# Designing an antibody against a NIF3 protein

The target is NGG1p interacting factor NIF3 from Candidatus Gottesmanbacteria, and the sequence used may be just one domain of it. The binding site spans two helical stretches and nearby loops. The binder is an antibody Fv, a pair of heavy-chain and light-chain variable domains.

Target sequence: MYKFFVFCPRDEKIVEQIIHTASQAGAGTVGKYTHCAFITEGHGTWYPLPGAEPTIGKVRELSKEEEVRIEMECPKEKMQKVFEAVRKVHPYDKISIDAFSIERFE

Starting antibody: VH: QVQLQQSGPELVKPGASVKISCKASGYTSDFDIINWVKQRPGQGLEWIGRINLLHGKTNYSEKFKGKATLTADKSSSTAYMHLSSLTSVDSAVYFCARLVYDPDLDENQEYWGQGTSVTVSS VL: DILLTQSPAILSVSPGERVSLSCRASQSVGTSLHWYQQRTNGSPRPLIKYADELVSGIPSRFSGSGSGTDFTLNINSVESEDIADYFCQQEPGNASTFGAGTKLELK

Co-folded model of the target and the binder:
Amino acid sequence: MYKFFVFCPRDEKIVEQIIHTASQAGAGTVGKYTHCAFITEGHGTWYPLPGAEPTIGKVRELSKEEEVRIEMECPKEKMQKVFEAVRKVHPYDKISIDAFSIERFE
Amino acid sequence: QVQLQQSGPELVKPGASVKISCKASGYTSDFDIINWVKQRPGQGLEWIGRINLLHGKTNYSEKFKGKATLTADKSSSTAYMHLSSLTSVDSAVYFCARLVYDPDLDENQEYWGQGTSVTVSS
Amino acid sequence: DILLTQSPAILSVSPGERVSLSCRASQSVGTSLHWYQQRTNGSPRPLIKYADELVSGIPSRFSGSGSGTDFTLNINSVESEDIADYFCQQEPGNASTFGAGTKLELK
């Protein structure tokens, strides 16, 4: 099992589409429940260096944006499919998803 | 039970523009993705680009940047592709394809329109 | 762009034969590879998604396999209605490409 996070704009419909898309790819299934996710509201910051092409913000300015962190889990063998599916629907042109192994206890 | 109806054939002169429509009937959702594909006579398929109906983000094949522009109108369930500055190499059949969540099957289904023929003649 | 090379370009078969169609990617696409059938004057028809997932309503004689760069579409026992062009498509990331296709025809 992997646990992973997806960051996105604070928009209810965008969050729903990402969770739905990830679920269709194999994430977020716990027993007989699908679309399982934990949602945290917050903000992200970044400072684009010269040569960056930021989707939001300007080169050499600290950016702060309201974001949502979506937490889901999936089988290890599904993680690549989940990442590709989420990337396809994500409003940002480039994203990365870091995943870490977990032990599931029930 | 989604059906996609595309606009009819276009016969145009070089340098003109066309706007092809792709209208869905039946169940659709805000989460649908629409792809556009080109096929010249007797040739294979070329991906043009896609539009995410939820937030309007588009992605284009490098070959079609500046040639194609994708838009959609959610209220009429219609997607559009605008092709500009047409030349003979743009003569082709153009397809739309829509990825729709089917809640009865709990899976996404991909539906294709019938194709729109565009002929550029001198 | 990722190049997809399909082979053979043309495959002649008799009804009942088992056939395999190849699709090779110029770089890894994971399992983000899909197969389509297109009959003469028809629209593309999805057959296999994500390398090996059979699309609902597609006959079980169709199957897919592979990951990374090498993919195969299998037709267990060819029927006359299977005469068509077959295309592979990859979608890892923000862009997509199709292979040039394999034409399946009767002997």

Numbering runs sequentially along each chain and follows no antibody convention. All structures and outcomes here are computer predictions, with no binding measured.

At the start, the heavy chain lies along the target helix running from Lys13 to Gln24 and reaches across to the target loop from His90 to Asp93. The light chain meets the other helix at target Lys81, Glu84 and Lys88. Each round makes one or two replacements in the running best and is compared with it.

## CDR-L3 and the target helix around Arg87

Round 1 makes light-chain p.Asn94Gly, and the result is a better predicted binder. The asparagine, in CDR-L3, hydrogen-bonds to the backbone of target Asp93, whereas the glycine only grazes target Arg87. Elsewhere, light-chain Ser32 gains a hydrogen bond to target Glu84, and light-chain Glu91 settles against target Lys88. Glycine allows backbone angles that other residues find costly, so it may let the loop sit more comfortably, repaying the lost bond. This design becomes the running best.

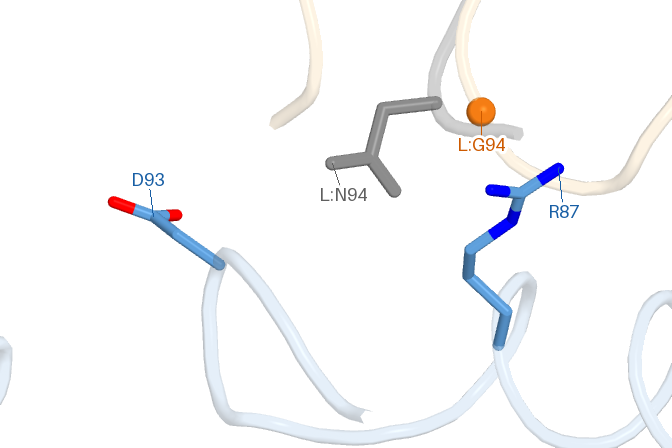
Light-chain p.Asn94Gly near target Arg87 and Asp93, with the old side chain in gray, the new one in orange and target residues in blue. Throughout, dashed lines are the polar contacts of just the one model drawn; a bond that most other predictions lack is treated as absent in the text.

In round 2, light-chain p.Ala95Thr is predicted to destabilize the complex. Neither residue keeps any lasting contact with the target, but nearby light-chain Pro92 loses a backbone hydrogen bond to target Arg87. The effect is probably indirect: threonine is larger and branches close to the backbone, which could distort CDR-L3. The alanine stays.

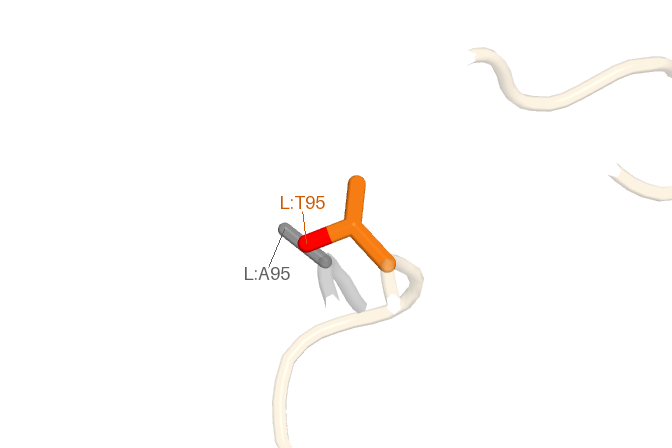
Light-chain p.Ala95Thr, with no target residue near enough to be drawn.

## CDR-H3, CDR-L1 and the two helical faces

Round 3 combines heavy-chain p.Tyr101Met with light-chain p.Ser32Ile, a pair predicted to stabilize the complex. In CDR-H3, the tyrosine rests on target His20, while the methionine reaches target Thr21 and Val89 as well. A flexible, nonpolar chain can plausibly follow this surface more closely than a rigid ring. In CDR-L1, the serine's hydrogen bond to target Glu84 gives way to isoleucine lying against target Lys81 and Glu84, whose charged tips sit on greasy carbon stems.

The surroundings shift too. Heavy-chain Ile33 now meets target Val89, and backbone hydrogen bonds form from heavy-chain Leu105 to target Gln24 and from light-chain Gly93 to target Glu84. Heavy-chain Phe31 leaves target His20, heavy-chain Asp106 loses its bond to target Gln24, and light-chain Glu91 no longer presses against target Lys88. Both replacements are carried forward, and the credit cannot be divided between them.

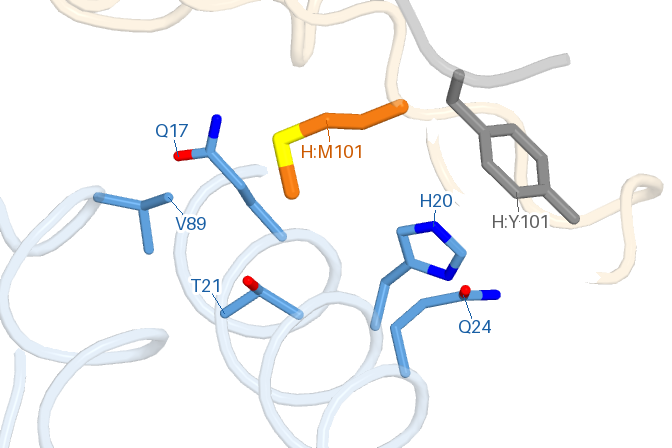
Heavy-chain p.Tyr101Met with target Gln17, His20, Thr21, Gln24 and Val89.

Round 4 pairs heavy-chain p.Leu105Ala with light-chain p.Val29Tyr and leaves predicted binding about the same. Heavy-chain position 105 bonds to target Gln24 through its backbone, which alanine does as readily as leucine. Where the valine only brushes target Gln80, the tyrosine leans on target Glu84 and hydrogen-bonds to it. Heavy-chain Asn108 gains a bond to target His20, but light-chain Gly93 loses its bond to Glu84. The gains and losses may simply cancel, and neither replacement is kept.

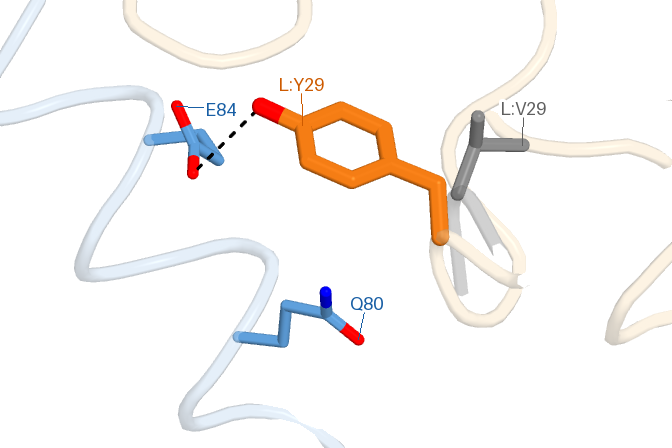
Light-chain p.Val29Tyr with target Gln80 and Glu84.

In round 5, heavy-chain p.Asn108Gln and light-chain p.Tyr50Ala together make little difference to the predicted stability of the complex. The asparagine lies against target Gln24 and makes a backbone hydrogen bond to it. The longer glutamine stays there and hydrogen-bonds to both target Thr21 and Gln24. In CDR-L2, alanine gives up most of the tyrosine's contact with target Lys81, while light-chain Val29 and Thr31 gain backbone bonds to target Gln80. New polar contacts might be offsetting lost packing, but the pairing hides each replacement's own effect. The running best is unchanged.

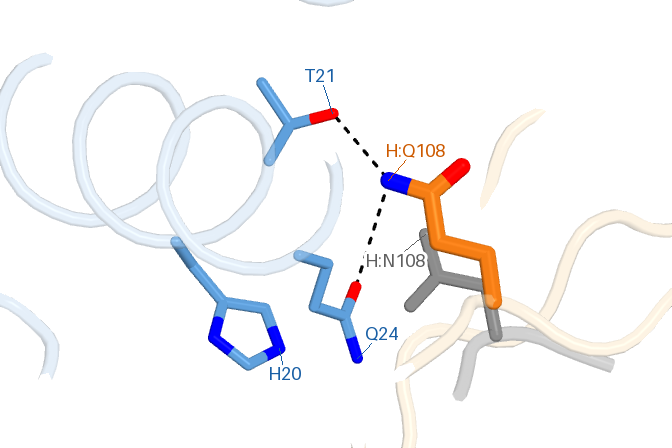
Heavy-chain p.Asn108Gln with target His20, Thr21 and Gln24.

## CDR-H2 at the target loop, and the edges of the site

Round 6 introduces heavy-chain p.Lys57Gln and p.Asp106His, giving a poorer predicted binder. The lysine, in CDR-H2, lies against target Pro91 and Asp93 and forms a salt bridge with the latter. Neutral glutamine cannot make that bridge and hardly reaches Pro91. At heavy-chain position 106, histidine skims target Gln24 just as aspartate does, and elsewhere light-chain Gly93 loses its bond to target Glu84. The missing charge pair is the likeliest cause, though the histidine may contribute. Both replacements are dropped.

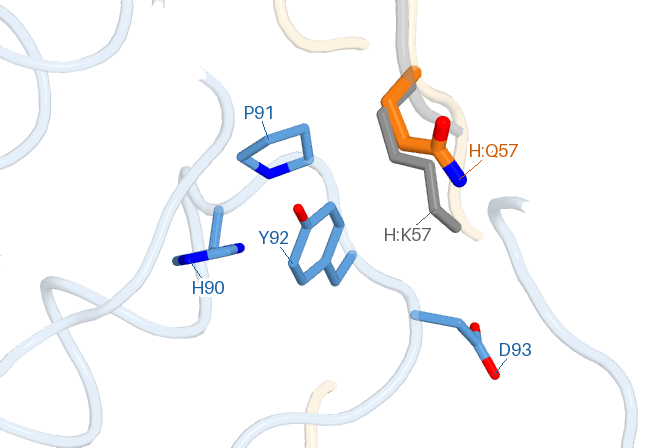
Heavy-chain p.Lys57Gln with target His90, Pro91, Tyr92 and Asp93.

Round 7 tries heavy-chain p.Asp106Asn alone, with no clear change in predicted binding. The aspartate's glancing contact with target Gln24 becomes a backbone hydrogen bond, and heavy-chain Lys57 adds contact with target Tyr92. A hydrogen bond often replaces one that the same groups could make with water, which may be why this one brings no evident benefit. The aspartate remains.

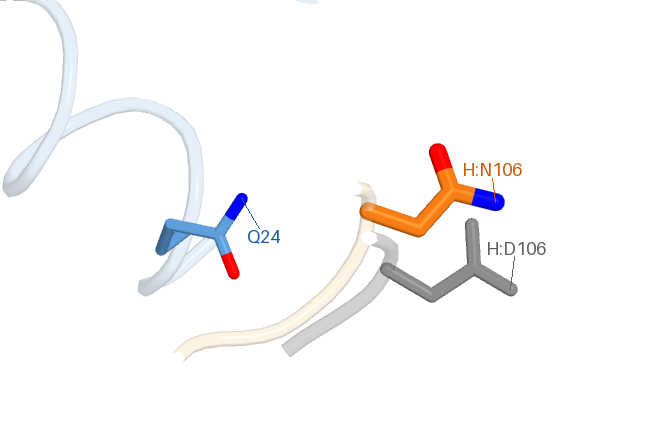
Heavy-chain p.Asp106Asn beside target Gln24.

With heavy-chain p.His55Gln, round 8 yields neither a better nor a poorer predicted binder. Like the histidine, the glutamine nestles against target Ile14 and Pro91 and hydrogen-bonds to the backbone of target Val89. It adds a bond to target Gln17, and heavy-chain Phe31 returns to target His20. The two side chains have similar reach and both can donate a hydrogen bond, so they appear to do the same job. The histidine is retained.

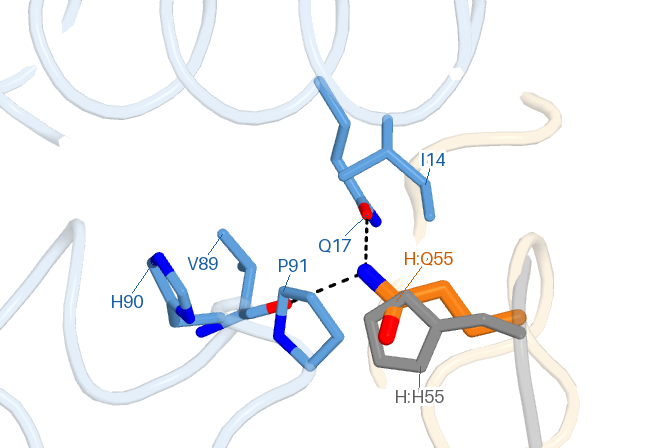
Heavy-chain p.His55Gln with target Ile14, Gln17, Val89, His90 and Pro91.

Round 9 makes light-chain p.Val29Ile, and the complex is predicted to be about as stable as before. The valine's faint contact with target Gln80 disappears. So do the backbone bonds from heavy-chain Leu105 to target Gln24 and from light-chain Gly93 to target Glu84, which suggests that these matter little. Neither isoleucine here nor tyrosine in round 4 comes with a gain, and the valine stays.

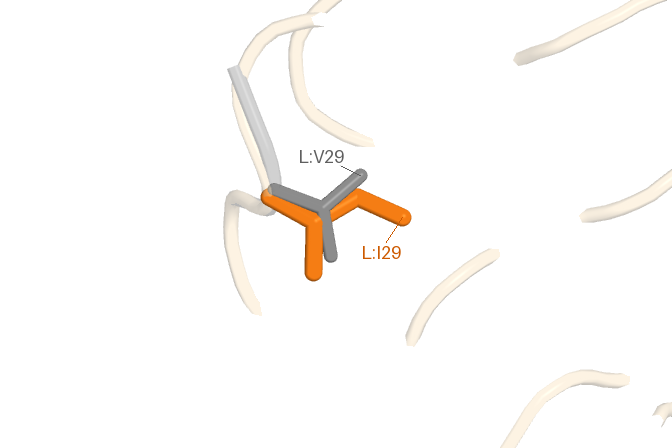
Light-chain p.Val29Ile, with no target residue within drawing range.

In round 10, heavy-chain p.Asn59Asp and light-chain p.Tyr50Leu are together predicted to destabilize the complex. The asparagine, in CDR-H2, has no persistent target contact, but the aspartate brings a negative charge near the equally negative target Asp93. The leucine preserves the tyrosine's contact with target Lys81, while heavy-chain Ile33 loses its hold on target Val89. Repulsion is a reasonable explanation, especially as the design with alanine at light-chain position 50 holds level in round 5. Neither replacement is tested alone, however, and neither is kept.

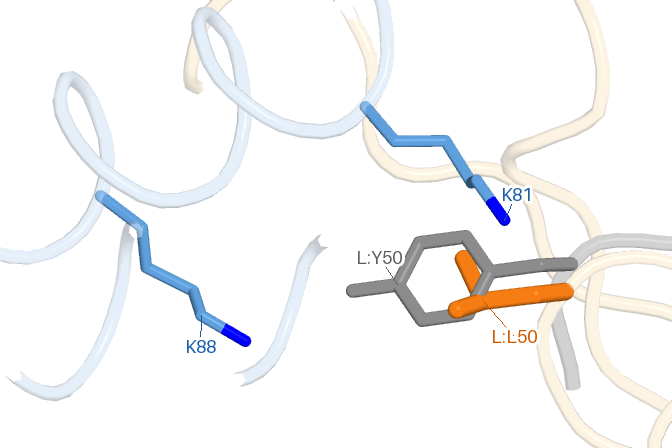
Light-chain p.Tyr50Leu with target Lys81 and Lys88.

## CDR-L3 and CDR-H3 beside Glu84, His20 and Gln24

Round 11 makes light-chain p.Pro92Val and produces a better predicted binder. Proline and valine both rest against target Glu84, and the only new contact is between heavy-chain Lys57 and target Tyr92. That contact also appears in round 7 without benefit, so the contacts do not explain the gain. Removing proline's ring frees the backbone and may let CDR-L3 fit better. The valine joins the running best.

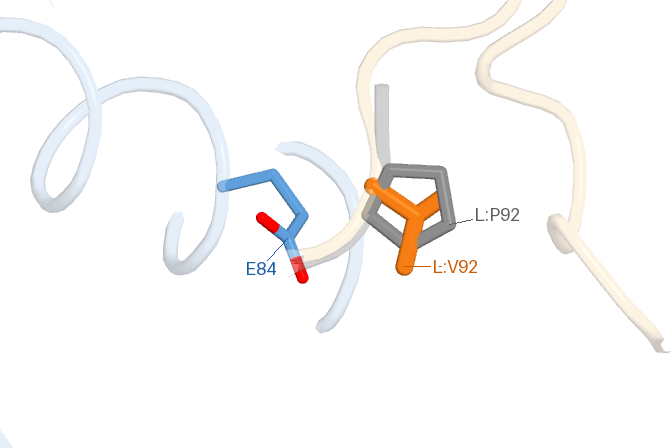
Light-chain p.Pro92Val beside target Glu84.

Round 12 brings back heavy-chain p.Asp106Asn alongside light-chain p.Ser96Ala, and predicted binding holds level. The asparagine again turns a marginal contact with target Gln24 into a backbone hydrogen bond. At light-chain position 96, in CDR-L3, neither serine nor alanine engages the target, so the hydroxyl seems dispensable. Neither replacement is carried forward.

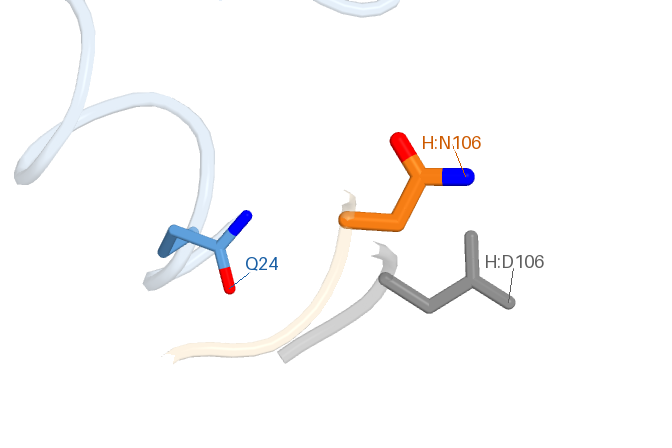
Heavy-chain p.Asp106Asn with target Gln24.

In round 13, heavy-chain p.Pro103Leu is predicted neither to stabilize nor to destabilize the complex appreciably. The proline, in CDR-H3, just skirts target His20 and His35, whereas the leucine lies firmly against His20. Its extra packing may be offset by the greater flexibility of a loop without the proline. The running best stands.

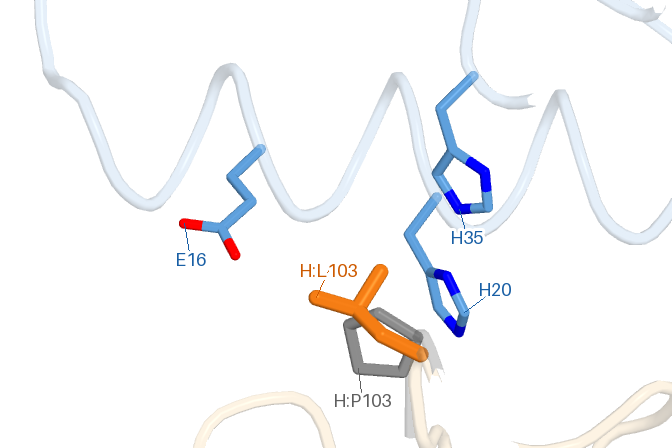
Heavy-chain p.Pro103Leu with target Glu16, His20 and His35.

Round 14 tests heavy-chain p.Asp102Asn, which gives a comparable predicted binder. The aspartate makes only slight contact with target His20 and Gln24, and the asparagine only with His20. With no salt bridge to the target at stake, removing this CDR-H3 charge seems to matter little. The replacement is not adopted.

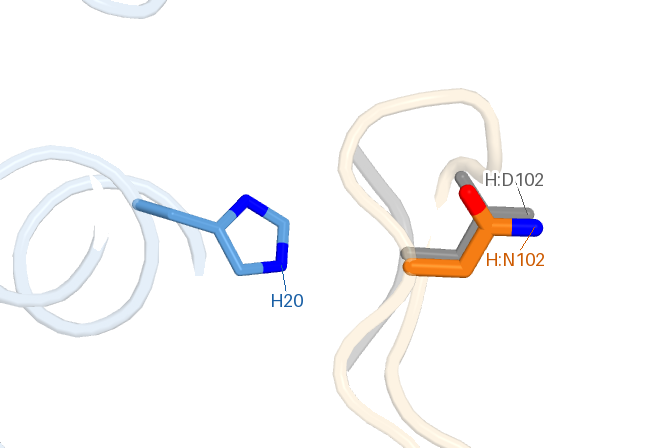
Heavy-chain p.Asp102Asn near target His20.

Round 15 combines heavy-chain p.Asp102Asn and p.Asp106Asn, and the predicted stability is essentially unchanged. Each behaves as it does alone: the first only brushes target His20, and the second makes its backbone bond to target Gln24. Even removing both charges has no clear effect, unlike the round that removes the positive charge of heavy-chain Lys57. Both aspartates stay.

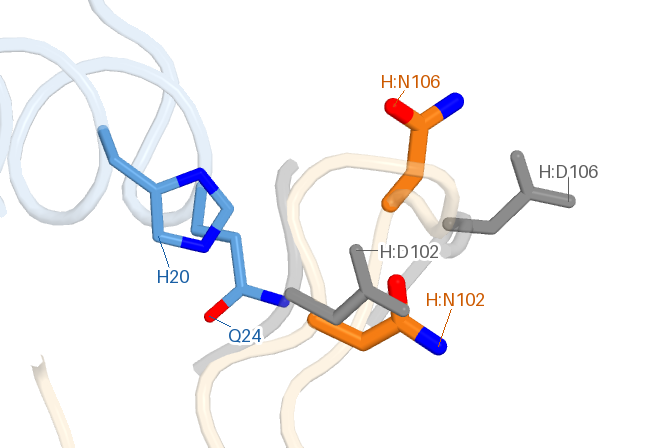
Heavy-chain p.Asp102Asn and p.Asp106Asn with target His20 and Gln24.

## The interface as a whole

The overall best is the design from round 11, carrying heavy-chain p.Tyr101Met and light-chain p.Ser32Ile, p.Pro92Val and p.Asn94Gly. It is a far better predicted binder than the starting antibody, and its interface is modelled with confidence.

Final antibody: VH: QVQLQQSGPELVKPGASVKISCKASGYTSDFDIINWVKQRPGQGLEWIGRINLLHGKTNYSEKFKGKATLTADKSSSTAYMHLSSLTSVDSAVYFCARLVMDPDLDENQEYWGQGTSVTVSS VL: DILLTQSPAILSVSPGERVSLSCRASQSVGTILHWYQQRTNGSPRPLIKYADELVSGIPSRFSGSGSGTDFTLNINSVESEDIADYFCQQEVGGASTFGAGTKLELK

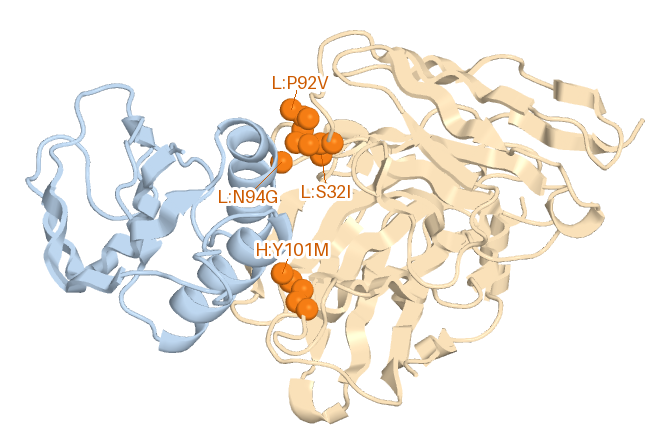
The final complex, with the target in pale blue, the antibody in pale orange and the side chains that differ from the start as orange spheres.

The predictions favor nonpolar packing framed by complementary charges. Heavy-chain Met101 covers target His20, Thr21 and Val89, assisted at Val89 by heavy-chain Ile33, while light-chain Ile32 lies against target Lys81. The evidence supports the methionine and Ile32 as a pair. Heavy-chain Phe31 and Leu54 cover the helix around target Gln17, and heavy-chain Asn52 bonds to Gln17 and the backbone of target Val89, although these positions are never varied. At heavy-chain position 55, either histidine or glutamine supplies packing and a hydrogen bond.

Among the charges, a positive side chain at heavy-chain position 57, facing target Asp93, has the most support. The untested salt bridges join heavy-chain Asp30 to target Lys13, light-chain Glu53 to target Lys81, and light-chain Glu91 to target Lys88. In CDR-L3, the predictions prefer valine at light-chain position 92, glycine at 94 and alanine at 95, probably for the shape they allow the loop.

The predictions argue against threonine at light-chain position 95 and, less certainly, against losing the lysine or adding a negative charge near target Asp93. Extra hydrogen bonds around target Gln24 bring no clear predicted gain.